The site on this target, a DUF1934 domain-containing protein from [Eubacterium] infirmum, posed a problem of mixed chemistry. Its strands and loops placed greasy and aromatic side chains close to charged ones, so a binder had to cover hydrophobic surface without burying polar groups unpartnered. All structures and binding effects described here came from computation, not experiment.

The target sequence: MKDITIKITGKRFVGDNVEEELEFVSDGMMFDKGGAKYYIYEESEFSGFPGCKTSLKLTDTSLRMKRIGDSSEYGSVLEFETGKRFKSNYSTPYGSMSLEVLTNSIKRELSPEGYGKITLEYDISLRGMIEGRNELAIEIMQ

The starting design, an 89-residue helical minibinder: MSYRELRKEFRKEYLELIEEIKELVKKLKNPEKREEYRKLLEIFAGADPDDMFDVAALIYGGGGLPSEKVYKAFLKALRRVFEKAVEED

A model of the two together, with the target as the first chain:
Amino acid sequence: MKDITIKITGKRFVGDNVEEELEFVSDGMMFDKGGAKYYIYEESEFSGFPGCKTSLKLTDTSLRMKRIGDSSEYGSVLEFETGKRFKSNYSTPYGSMSLEVLTNSIKRELSPEGYGKITLEYDISLRGMIEGRNELAIEIMQ
Amino acid sequence: MSYRELRKEFRKEYLELIEEIKELVKKLKNPEKREEYRKLLEIFAGADPDDMFDVAALIYGGGGLPSEKVYKAFLKALRRVFEKAVEED
């Protein structure tokens, strides 16, 4: 395991308008397991509180984002693979809600050790009604 | 604001929004549209607010991270779904 600094900047678009922007910097860890690269980090403001850690699993073709801890099973995982639609369902007694992600692009500008930048662009929707496009820039530094 | 405080505030505001949406659905004049949105409302009303908090973080939070700004954006979007239905009625 290697200590890293991770910086994430994100933009959420509805149509052509930027609806939300955010940025955070956190300490984290990087390691290899099962042929994949892992990045684990947490927000300093929520440090030590269950459900505040995030795991990124990076393979040649995909990126999986998972919240770590005691958070709800629904909505705890997003998987990104260019051109692929990921779907997660939440069921209630009165019907279901789907959370869907369509990955538009994953750009990897990483050194062999795993430092550098990952850029994600994806469309996300809840039940086809609450929709948007997200752009995430994930920088991994020594 | 702590994660526990964020979750507690979201639960309160989500439940309040559900009650407000009930009133929006009653304003729909077209009976088929009103029944359609009533069923949609039941789905959201039956959802666990804690689960919807996590969904809001995934949709609006970069890296799946909760914040007051994130959950308020989700609630605004949810209300807008029903407000738009009334406007187009």

Each mutant was made from the working design, the best binder so far, and compared with it.

## Mutant 1

After changing glycine 62 to proline and leucine 65 to tyrosine, predicted affinity turned out much higher. Both positions lay in the binder's loop between helices 3 and 4. Gly62 had only grazed the target, whereas proline rested against its Gly10, Lys11, Arg12 and Leu22.

Leu65 had touched target Phe24 and Glu43. Tyrosine also reached Leu22 and Phe49 and hydrogen-bonded to Tyr41, Glu43 and Arg67. A ring tipped with a hydroxyl plausibly suited this mixed pocket, although the binder also shifted as a whole. This became the working design.

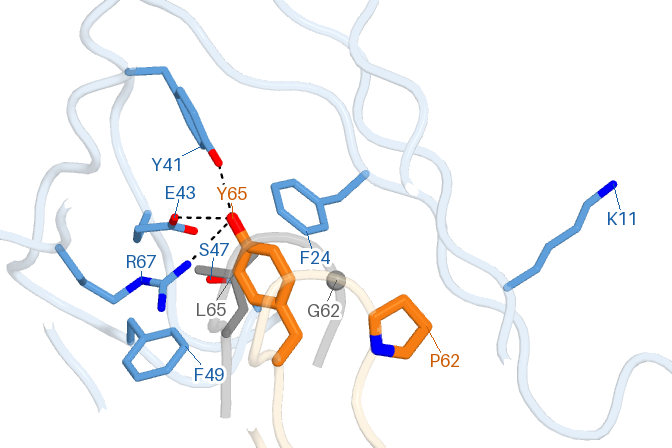
Leucine 65 to tyrosine and glycine 62 to proline near target Lys11, Phe24 and Glu43, with old side chains gray, new ones orange and target residues blue. The close-ups each come from a single predicted structure, whose polar contacts are dashed; only those that persist from model to model count as bonds in the text.

## Mutant 2

The mutant changing valine 55 to isoleucine, proline 62 to glycine and tyrosine 65 to glutamine looked like a worse binder in the prediction. Ile55, in helix 3, added contact with target Tyr74 and Tyr90. However, Gly62 gave up proline's packing, and Gln65 kept only target Phe24. The loop's losses probably dominated.

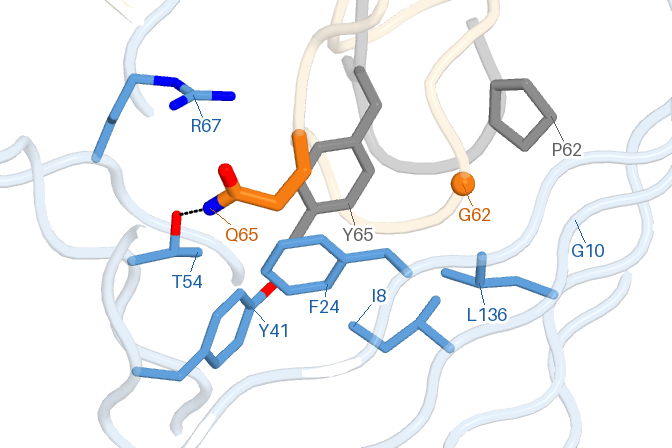
Tyrosine 65 to glutamine and proline 62 to glycine near target Gly10, Phe24 and Tyr41.

## Mutant 3

With isoleucine 43 changed to glutamate and valine 70 to alanine, modelled affinity seemed higher. Ile43, in helix 2, had lain against target Tyr94, Gly95 and Met97. Glutamate kept Met97 and formed a salt bridge with Arg127, a likely source of the gain. In helix 4, the smaller Ala70 drew back from target Glu20. Both changes were carried forward.

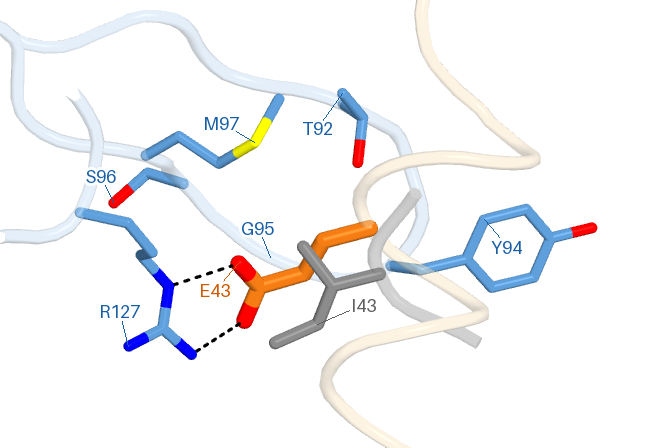
Isoleucine 43 to glutamate near target Tyr94, Met97 and Arg127.

## Mutant 4

Changing glutamate 42 to leucine, valine 55 to isoleucine and tyrosine 71 to asparagine appeared to enhance predicted affinity. Leu42, in helix 2, met target Tyr94 as glutamate had, but offered the ring a nonpolar partner. Ile55 added target Tyr90 to valine's Tyr74 and Leu126, perhaps filling that space better. Neither residue at 71 held a steady target contact. All three entered the working design.

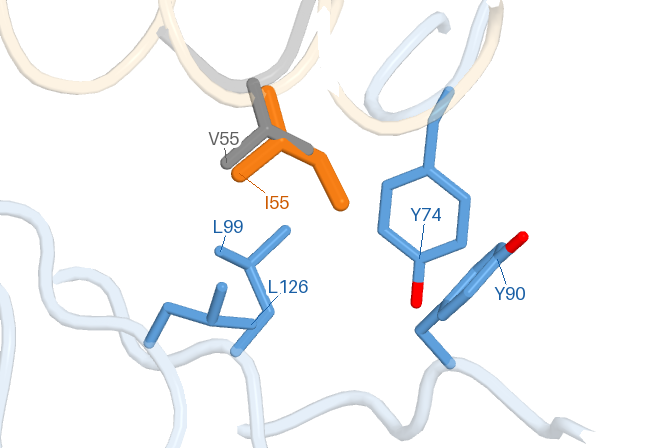
Valine 55 to isoleucine near target Tyr74, Tyr90 and Leu126.

## Mutant 5

Three changes were made: glutamate 43 to arginine, alanine 47 to lysine and tyrosine 65 to arginine. The computed outcome was a decline in binding. Arg43 replaced the salt bridge to target Arg127 with neighbouring like charges. Lys47, in the loop after helix 2, left target Tyr90 for Tyr74 and Thr92, while binder Asp48 and Asp51 lost their hydrogen bonds to Tyr90. Arg65 paired with target Glu43, evidently without offsetting the losses.

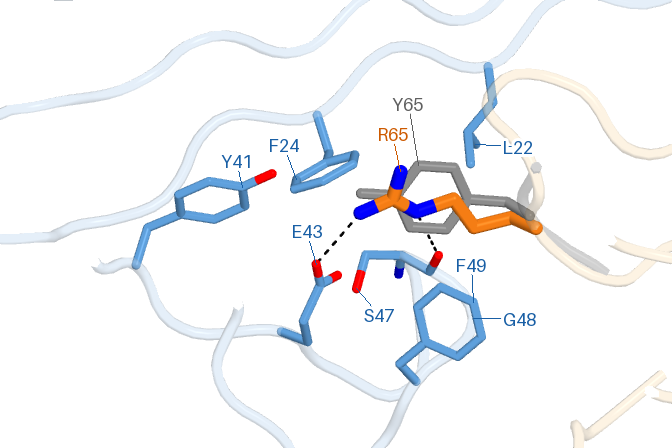
Tyrosine 65 to arginine near target Phe24, Glu43 and Phe49.

## Mutant 6

Following glutamate 43 to aspartate and glycine 63 to proline, predicted affinity came out far lower. Aspartate preserved the contacts with target Met97 and Arg127, so suspicion fell on the proline. Gly63 had made backbone hydrogen bonds to target Tyr122 and Asn134. Pro63 bonded to target Arg67 instead, and binder Pro62 lost Lys11, Glu20 and Glu21 on the target. A second rigid ring may have distorted the loop.

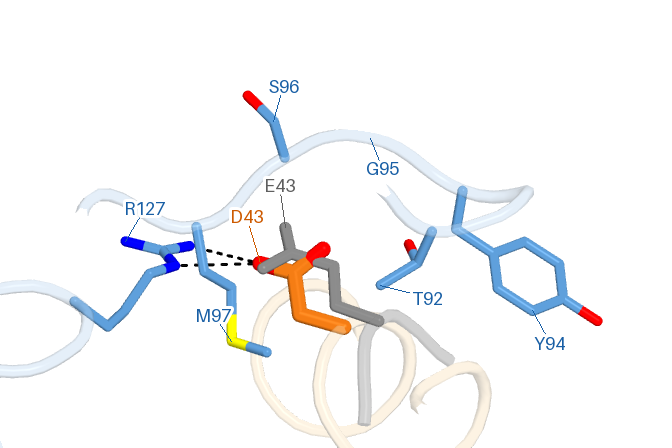
Glutamate 43 to aspartate near target Met97 and Arg127.

## Mutant 7

The mutant changing glycine 46 to leucine and tyrosine 65 to methionine looked weaker in the model. Leu46, at the end of helix 2, gained packing against target Tyr94. Met65 retained target Leu22 and Phe24 but lost Ile8, Ser47, Phe49 and the hydrogen bond to Glu43. Hydrophobicity alone apparently could not replace tyrosine.

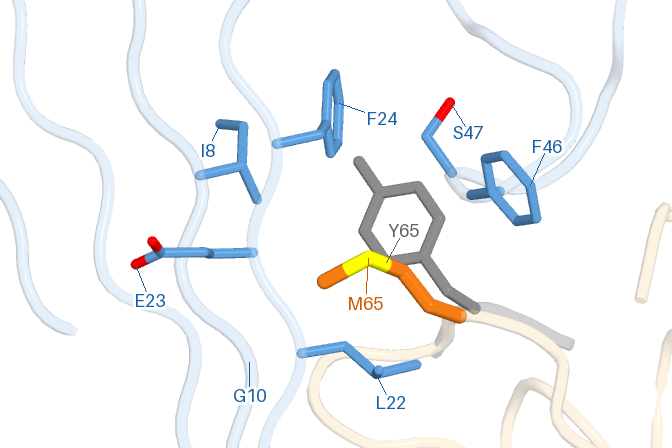
Tyrosine 65 to methionine near target Ile8, Leu22 and Phe24.

## Mutant 8

With leucine 42 changed to phenylalanine, isoleucine 55 to leucine and leucine 78 to isoleucine, computed affinity seemed lower. Positions 42 and 78 kept their target partners, Tyr94 and Ile130. Leu55 held target Leu126 but traded Tyr74 and Tyr90 for Leu99, and binder Glu43 and Met52 lost target Met97. Since leucine and isoleucine are isomers, branching may have mattered at 55.

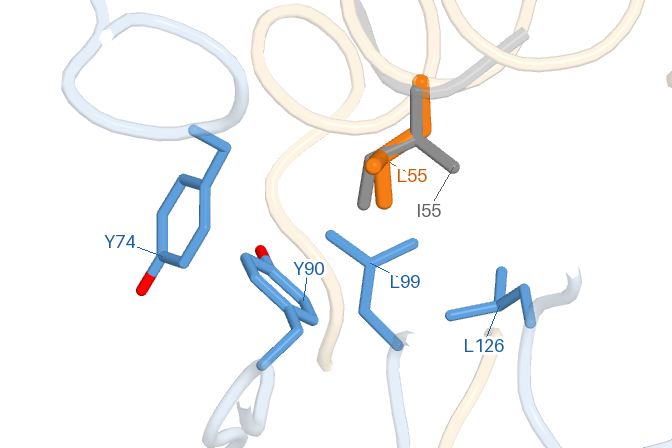
Isoleucine 55 to leucine near target Tyr74, Tyr90, Leu99 and Leu126.

## Mutant 9

Changing glycine 63 to serine and alanine 70 to serine seemed to leave predicted affinity intact. Ser63 exchanged glycine's bonds to target Tyr122 and Asn134 for one to the backbone of Gly10, perhaps an even trade. Ser70, like alanine, only brushed the target. The working design stayed as it was.

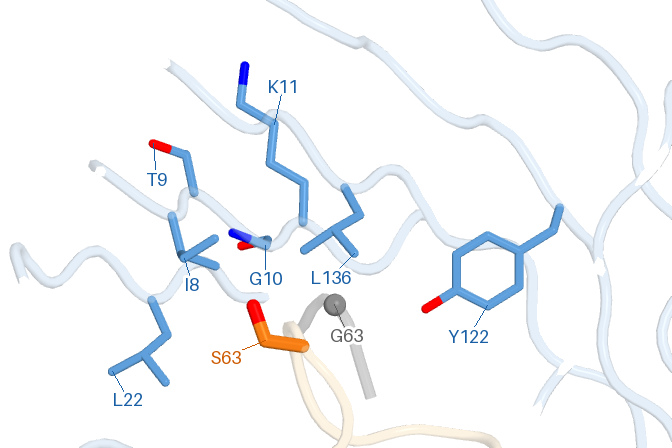
Glycine 63 to serine near target Gly10 and Tyr122.

## Mutant 10

The next changes were leucine 42 to isoleucine, aspartate 51 to valine and tyrosine 65 to proline. The modelled result was weaker binding. Ile42 still met target Tyr94. Val51, in helix 3, touched target Tyr90 but could not hydrogen-bond to it as aspartate had. Pro65 lost target Ile8, Leu22 and the bond to Glu43, and the binder shifted. Either position could have caused the decline.

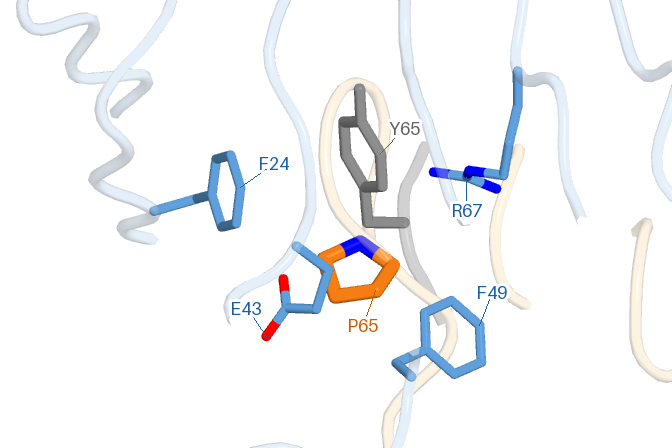
Tyrosine 65 to proline near target Phe24, Glu43 and Phe49, with the old binder laid onto the new pose.

## Mutant 11

After changing leucine 42 to glutamate, glutamate 43 to valine and tyrosine 65 to glycine, computed affinity turned out lower. Glu42 remained against target Tyr94, and Val43 kept Met97 but forfeited the salt bridge to Arg127. Gly65 left tyrosine's pocket essentially empty, while binder Gly61 and Gly63 lost their bonds to target Asn134. Tyrosine may therefore have helped hold the loop in place.

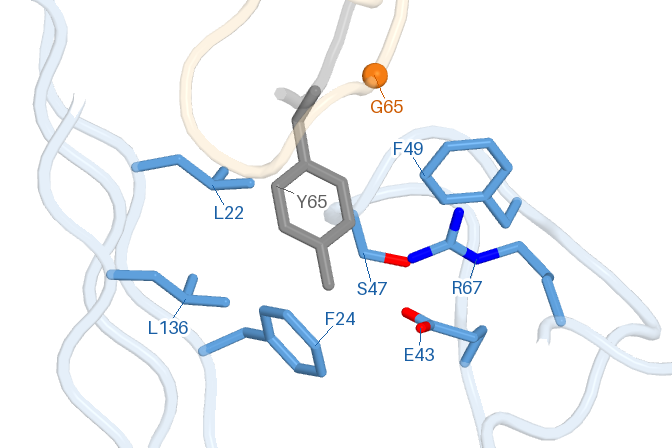
Tyrosine 65 to glycine near target Leu22, Phe24 and Phe49.

## Mutant 12

The mutant changing tyrosine 3 to phenylalanine, leucine 58 to glutamine and alanine 77 to leucine looked like a poorer binder by prediction. Phe3, in helix 1, added target Pro50 to Gly48. Gln58 hydrogen-bonded to target Gly75 and Asn134, which leucine had only skimmed, while Leu77 lost alanine's contact with Ile130. These contacts did not clearly explain the result, though placing an amide near greasy residues may have been costly.

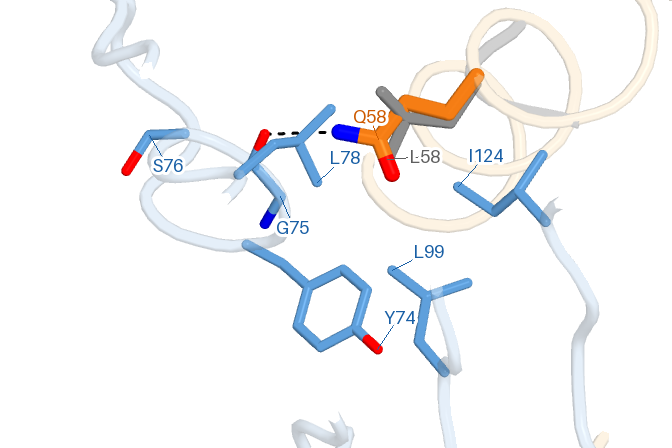
Leucine 58 to glutamine near target Gly75, Leu78, Leu99 and Ile124.

## Mutant 13

With leucine 40 changed to glutamine and aspartate 48 to tryptophan, expected affinity seemed lower. Leu40, in helix 2, had covered target Arg127 and Met129, but the polar glutamine kept only Arg127. Trp48 preserved the backbone bond to target Tyr90, yet its large ring found no new partner. Losing the methionine contact was one plausible cause.

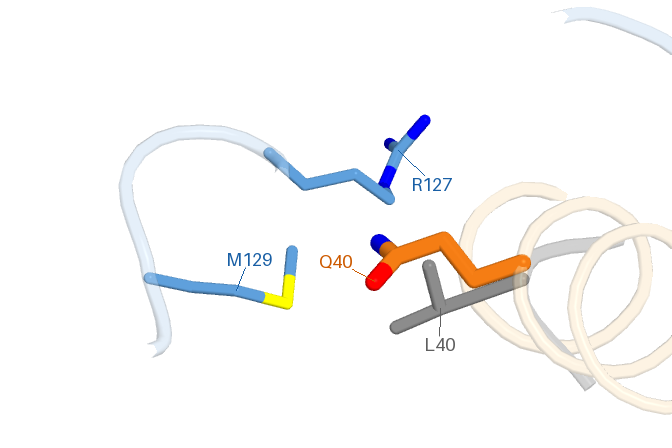
Leucine 40 to glutamine near target Arg127 and Met129.

## Mutant 14

Changing serine 67 to alanine and lysine 69 to valine appeared to diminish predicted affinity sharply. Loop residue Ser67 had hydrogen-bonded to target Glu20, which alanine could not do. Val69, in helix 4, still touched Glu20 but lacked lysine's complementary charge. The binder shifted, possibly because that carboxylate had lost its polar neighbours.

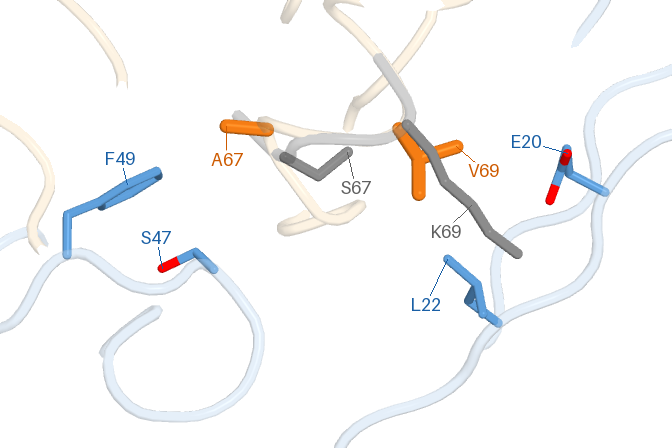
Lysine 69 to valine and serine 67 to alanine near target Glu20 and Ser47, with the old binder laid onto the new pose.

## Mutant 15

Two changes were made, tyrosine 3 to leucine and proline 62 to tryptophan. The computed outcome was a steep decline in binding. Leu3 nearly lost tyrosine's contact with target Gly48. Trp62 kept proline's partners and added target Gly10, but binder Gly61 and Gly63 lost their bonds to target Asn134. Proline's compact, constrained shape may have served the loop better than extra surface.

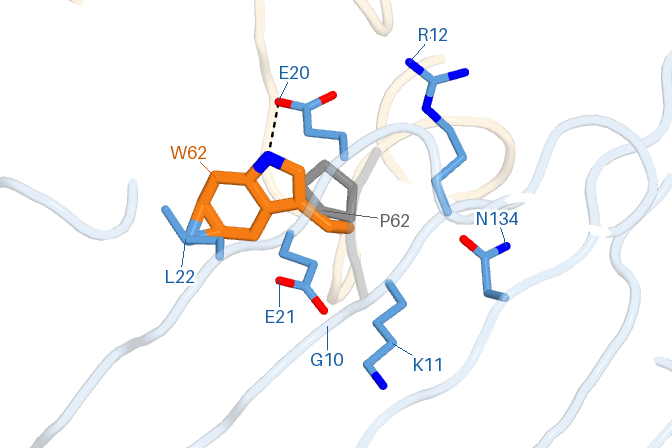
Proline 62 to tryptophan near target Gly10, Lys11, Leu22 and Asn134.

## Mutant 16

Following alanine 73 to tryptophan and leucine 78 to glutamate, both in helix 4, predicted affinity came out far lower. Ala73 had hardly reached the target, whereas tryptophan touched and hydrogen-bonded to its Glu19. Glu78 gained a salt bridge to target Arg127 but abandoned Ile130, and binder Phe44 lost target Leu126. The new polar contacts apparently could not pay for disturbing this hydrophobic cluster.

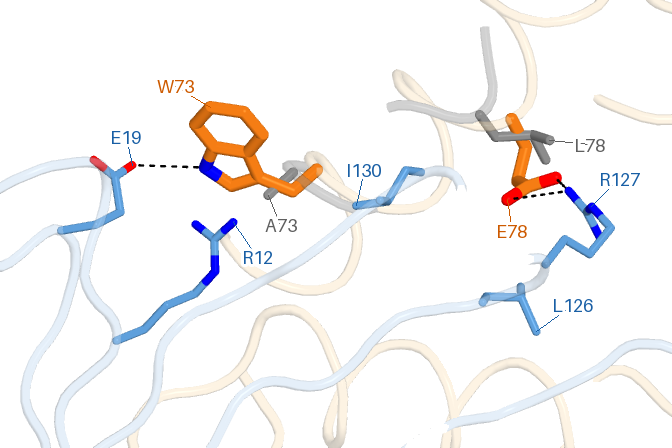
Alanine 73 to tryptophan and leucine 78 to glutamate near target Glu19, Arg127 and Ile130.

## What the target wants

The best design overall was mutant 4, which carried the changes from mutants 1 and 3 and was predicted to bind far better than the start.

Its sequence: MSYRELRKEFRKEYLELIEEIKELVKKLKNPEKREEYRKLLLEFAGADPDDMFDIAALIYGPGGYPSEKANKAFLKALRRVFEKAVEED

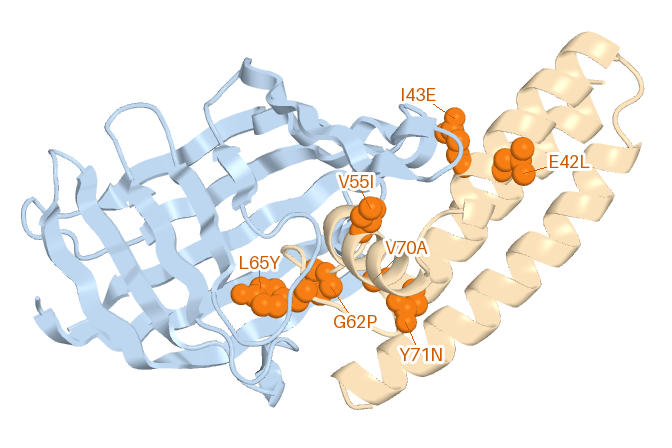
The final complex, with the target pale blue, the binder pale orange and side chains that differ from the start as orange spheres.

Because changes always came in groups, each preference was an inference. In the binder's loop, the predictions favored tyrosine at 65, spanning target Leu22, Phe24 and Phe49 while bonding to Glu43. They also favored proline at 62, glycine or serine at 63, and Ser67 and Lys69 beside target Glu20.

On the helices, they favored an acid at 43 facing target Arg127, leucine at 42 against Tyr94, and Asp51 and Ile55 against Tyr90. Binder Leu40, Phe44, Phe74 and Leu78 supplied nonpolar cover for target Leu126, Met129 and Ile130.

The predictions argued against replacing binder Tyr65, putting tryptophan at 62 or proline at 63, placing positive charge near target Arg127, and exchanging hydrophobic packing for polar contacts.